# Changing a minibinder against a Crp/Fnr family regulator

The site on this target, a putative Crp/Fnr family transcriptional regulator from Pseudomonadota, poses a problem of mixed chemistry. Leucines and isoleucines on its helices and loops lie close to charged side chains and exposed backbone. A binder has to cover the nonpolar surface while leaving the polar groups either a partner or access to water.

Target sequence: MAINALVKPLLAQPLFRGLSPSQLTEIVRCAERIIYRSGDALIAEHQPSDASILVISGTCLRIDDNGDPSQKSRGEVVPEGSIIAELAMLIEIEHVTTIIAQGPVKALRLPRQKILALMQDDPSLAQHFSACITSRLKLLANDLKAIDTSADDATIPPLLQPQSADQAAAAQAG

Starting minibinder, 72 residues: SYKEVFVEDILEKFPANSSAFGKAIFKPIAEKLYDYLVKEVKRDFGELSEDEQQALIFRIAVNALSINADVN

All structures here, and all verdicts on whether a change helps or harms binding, are computed rather than measured. Each step alters the incumbent, meaning the best design so far, and is compared with it.

## Step 1: asparagine in place of Pro15

Binder Pro15 sits in the loop after helix 1 and only grazes target Glu92. In the asparagine variant, the binder's predicted hold on the target is stronger, and this design becomes the incumbent.

Asn15 rests against target Ile91. Nearby, binder Ser18 also gains contact with Ile91 and hydrogen bonds to the backbone of target Glu92. Removing proline's rigid ring probably lets the loop settle closer to the target.

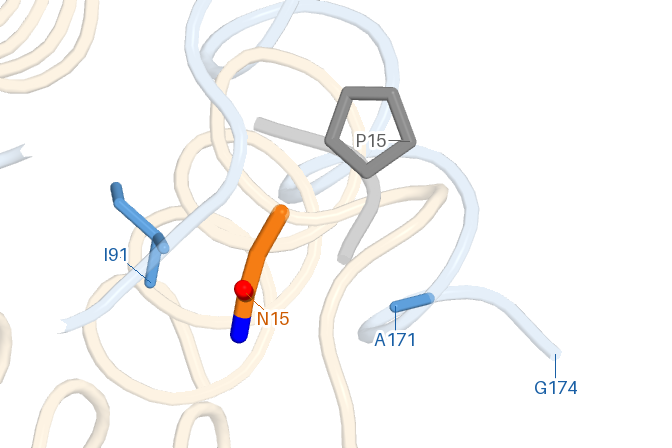
Asparagine (orange) in place of Pro15 (gray), with target Ile91, Ala171 and Gly174 in blue. Here and below, any dashes link polar atoms that lie close in one sampled model; some don't hold up in repeat predictions, and the text doesn't count them.

## Step 2: isoleucine in place of Leu33

Binder Leu33, in helix 2, lies against target Leu137. Isoleucine leaves the modelled hold far looser than the incumbent's, so leucine stays.

The variant cannot be placed reliably on the target, so its contacts are unknown. Isoleucine branches right beside the backbone, which may fit this helical position poorly.

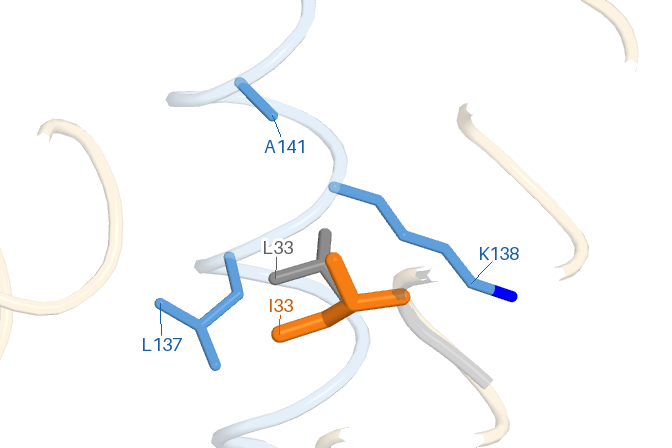
Isoleucine in place of Leu33, overlaid on the earlier design's pose, with target Leu137, Lys138 and Ala141.

## Step 3: alanine in place of Val5

Binder Val5, in helix 1, makes only glancing contact with target Ala171. This smaller side chain is predicted to leave binding about as it is, and the change is not kept.

Ala5 has no lasting contact with the target. Some contacts shift elsewhere, but the valine apparently contributes little.

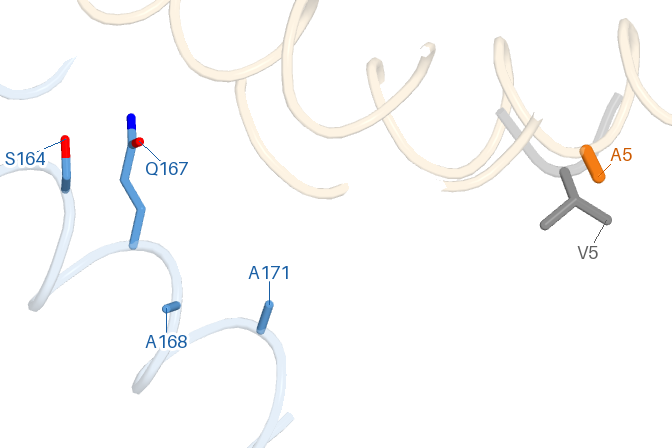
Alanine in place of Val5, with target Ser164, Gln167, Ala168 and Ala171.

## Step 4: proline in place of Arg59

Binder Arg59, in helix 3, forms a salt bridge with target Asp148. Proline greatly weakens predicted binding, and the incumbent stands.

Pro59 has no steady partner, and binder Asn72 loses its backbone hydrogen bond to target Ile83. The salt bridge also disappears in step 3 at no clear cost, so the likelier cause is that proline, lacking an amide hydrogen, disrupts helix 3.

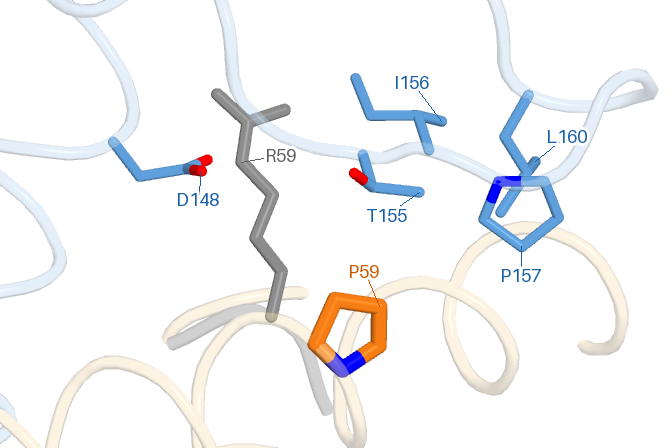
Proline in place of Arg59, with target Asp148, Thr155, Ile156, Pro157 and Leu160.

## Step 5: isoleucine in place of Leu65, glutamate in place of Asp70

Both binder residues belong to helix 3. Leu65 touches target Leu137, while Asp70 lies against target Ile43, His95 and Thr97 and hydrogen bonds to His95 and the backbones of Ala85, Val96 and Thr97. Swapped into the incumbent, the pair boosts computed binding, and both changes are carried forward.

Ile65 still meets Leu137. Glu70 keeps the backbone bond to Ala85, gives up the other hydrogen bonds, rests on Val96 and Thr97, and forms a salt bridge with target Arg62. Glutamate's longer reach may explain the gain, but neither change is tested alone.

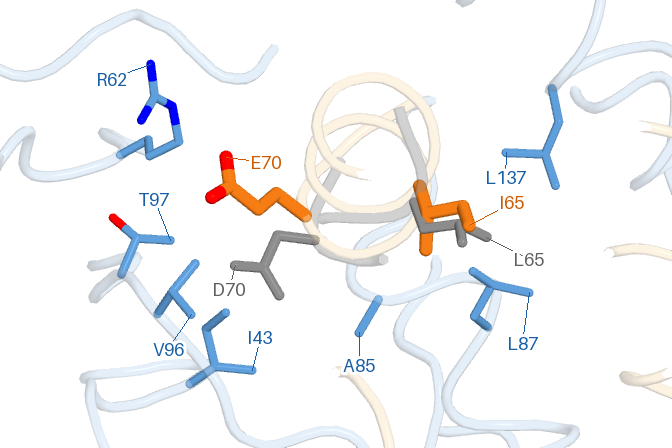
Glutamate in place of Asp70 and isoleucine in place of Leu65, with target residues including Arg62, Ala85, Val96 and Leu137.

## Step 6: alanine in place of Asn15

In the current incumbent's model, binder Asn15 lies against target Glu92. If the binder acquires alanine here, the complex is expected to be more stable, and this variant becomes the incumbent.

Ala15 contacts target Ile91. A small methyl group plausibly suits that nonpolar neighbour better than a polar amide does, while still sparing the loop proline's constraint.

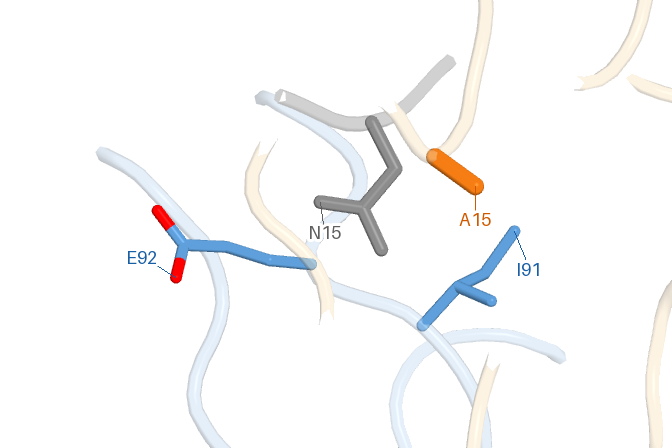
Alanine in place of Asn15, with target Ile91 and Glu92.

## Step 7: phenylalanine in place of Ala64

Binder Ala64, in helix 3, nestles against target Leu140 and Ala141. In the phenylalanine variant, the predicted hold is far weaker, so alanine stays.

The ring reaches target Leu140, Asp143, Leu144 and Ile147, but the binder shifts. Its Leu37 leaves target Ala141, and its Asp44 and Phe45 both lose target Lys145. The ring probably wedges apart helices that alanine allows to sit close.

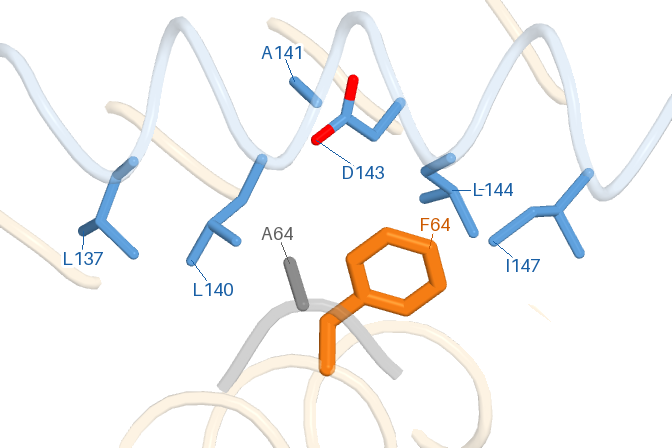
Phenylalanine in place of Ala64, with target residues including Leu140, Ala141, Leu144 and Ile147.

## Step 8: phenylalanine in place of Ala15, glutamate in place of Phe45

Binder Ala15 touches target Ile91, and binder Phe45, in the loop after helix 2, covers target Lys145 and Thr149. Together the changes leave the modelled hold much looser than the incumbent's, and neither is kept.

Phe15 still touches Ile91, but Glu45 finds no steady partner and the binder moves. Losing the ring at position 45 is a plausible cause, although added bulk at position 15 could also contribute.

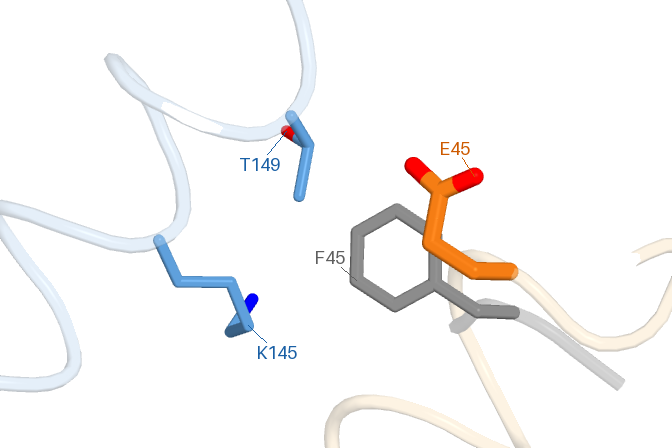
Glutamate in place of Phe45, with target Lys145 and Thr149.

## Step 9: phenylalanine in place of Leu33

Binder Leu33 still rests on target Leu137. An aromatic side chain here leaves computed binding roughly as it is, so the incumbent remains.

Phe33 spreads across target Leu137, Lys138 and Ala141, while binder Lys32, Leu37 and Phe45 lose contact with target Thr134, Ala141 and Lys145, respectively. Gains and losses may cancel. Tolerance of this ring suggests that isoleucine's problem in step 2 is shape rather than size.

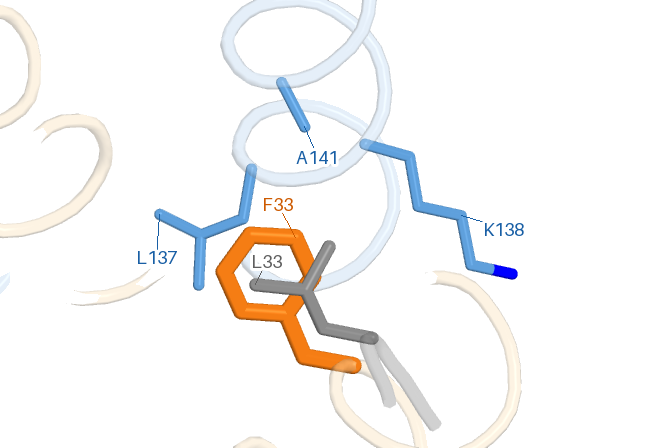
Phenylalanine in place of Leu33, with target Leu137, Lys138 and Ala141.

## Step 10: glutamine in place of Ala55

Binder Ala55, in helix 3, has no consistent contact with the target. Glutamine leaves predicted binding essentially unchanged and is not adopted.

Despite its length, Gln55 finds no regular partner either, and probably stays in solvent.

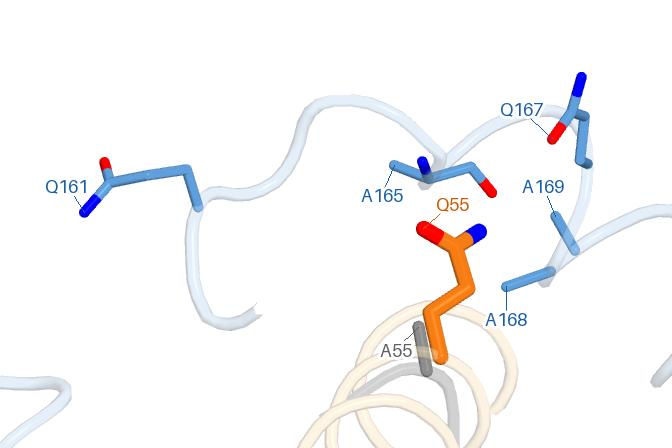
Glutamine in place of Ala55, with target residues including Gln161, Ala165 and Gln167.

## Step 11: serine in place of Ala55

The same unengaged binder alanine now gains a hydroxyl group. Swapped into the incumbent, serine does not appreciably alter modelled binding, and alanine stays.

Ser55 likewise makes no lasting contact, consistent with a position outside the working interface.

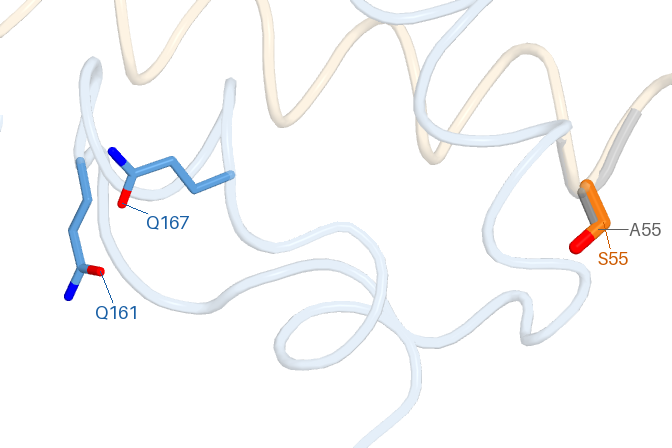
Serine in place of Ala55, with target Gln161 and Gln167.

## Step 12: valine in place of Ile25

Binder Ile25, in helix 2, lies against target Leu90 and Met119. With valine here, the complex is expected to be about as stable as before, and the incumbent stands.

Val25 keeps Leu90 but no longer reaches Met119, which suggests that this particular contact is dispensable.

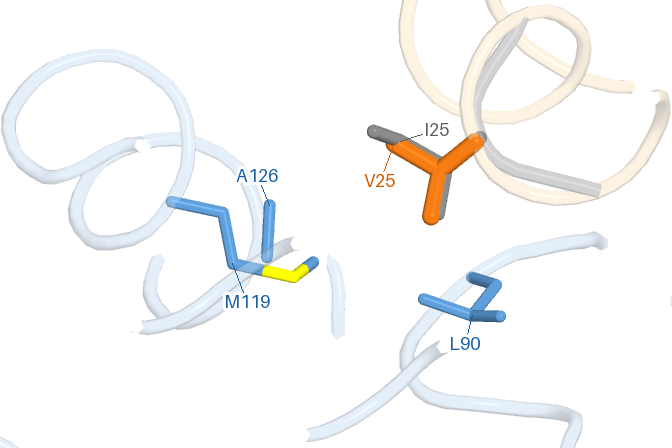
Valine in place of Ile25, with target Leu90, Met119 and Ala126.

## Step 13: lysine in place of Val38

Binder Val38 sits in helix 2 with no regular target partner. In the lysine variant, the predicted hold is about the same, and the change is not kept.

Lys38 also fails to engage the target, so its charge is probably too distant to matter.

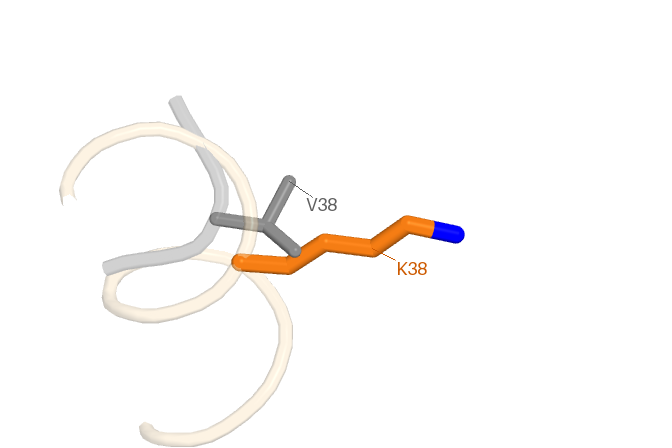
Lysine in place of Val38, with no target residue near enough to be drawn.

## Step 14: leucine in place of Phe14, arginine in place of Ala64

Binder Phe14, in helix 1, rests on target Ile93, and binder Ala64 on target Leu140 and Ala141. The pair leaves the computed hold looser than the incumbent's, and both changes are dropped.

Leu14 only brushes target Ile91, Glu92 and Ile93, and Arg64 skims the target helix around Leu140. The binder shifts, gaining some contacts but losing others, including the salt bridge from its Glu40 to target Lys145. Crowding at position 64 would agree with step 7, though the two changes cannot be separated.

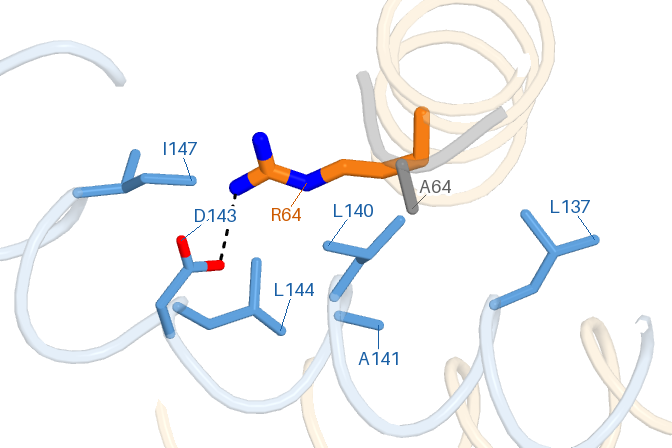
Arginine in place of Ala64, with target residues including Leu137, Leu140, Ala141 and Asp143.

## Step 15: leucine in place of Asn68

Binder Asn68, in helix 3, hydrogen bonds to target Glu86 and touches target Leu87 and Leu137. This nonpolar replacement is predicted to leave binding much as it is, so asparagine stays.

Leu68 makes a backbone hydrogen bond with Glu86 and contacts target Glu86, Leu87, Arg136, Leu137 and Leu140. Among other rearrangements, binder Phe14 leaves target Ile93 and binder Asn72 loses its backbone bond to target Ile83, perhaps offsetting the broader packing.

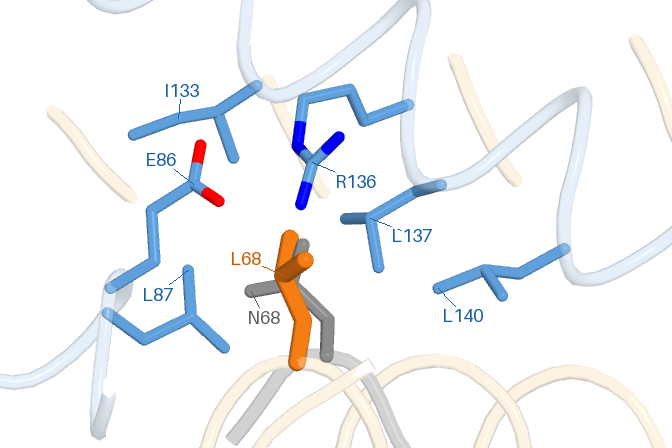
Leucine in place of Asn68, with target residues including Glu86, Leu87, Arg136 and Leu137.

## The resulting design

The best design overall is the incumbent from step 6, with alanine in place of Pro15, isoleucine in place of Leu65 and glutamate in place of Asp70. Its predicted binding is far better than the starting design's, and its interface is modelled with confidence.

Final sequence: SYKEVFVEDILEKFAANSSAFGKAIFKPIAEKLYDYLVKEVKRDFGELSEDEQQALIFRIAVNAISINAEVN

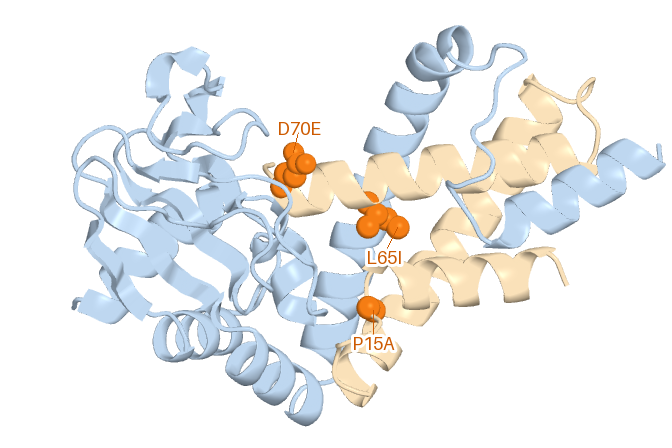
The whole final complex, with the target in pale blue, the binder in pale orange and the side chains that differ from the start as orange spheres.

## What this target wants from a binder

The predictions favor a nonpolar face built from binder helices 2 and 3. Binder Phe21, Ile25, Phe26 and Ile29 cover the target around Leu90, Met119 and Ile133, while binder Leu33, Leu37, Ile60, Ala64, Ile65 and Ile67 follow the target helix from Leu137 to Lys145. On that face, position 64 does best small, position 33 accepts leucine or phenylalanine, and position 25 accepts isoleucine or valine.

At the edges, the favored design sets alanine at binder position 15 against target Ile91 and keeps aromatic rings at positions 14 and 45. Binder Glu40 and Asp44 pair with target Lys145. Binder Glu70, favored together with Ile65, pairs with target Arg62.

The predictions argue against proline within helix 3, isoleucine at position 33 and bulk at position 64. The changes tried at positions 5, 38, 55 and 68 make little computed difference, and extra contacts at one position appear to bring no benefit when they cost contacts elsewhere.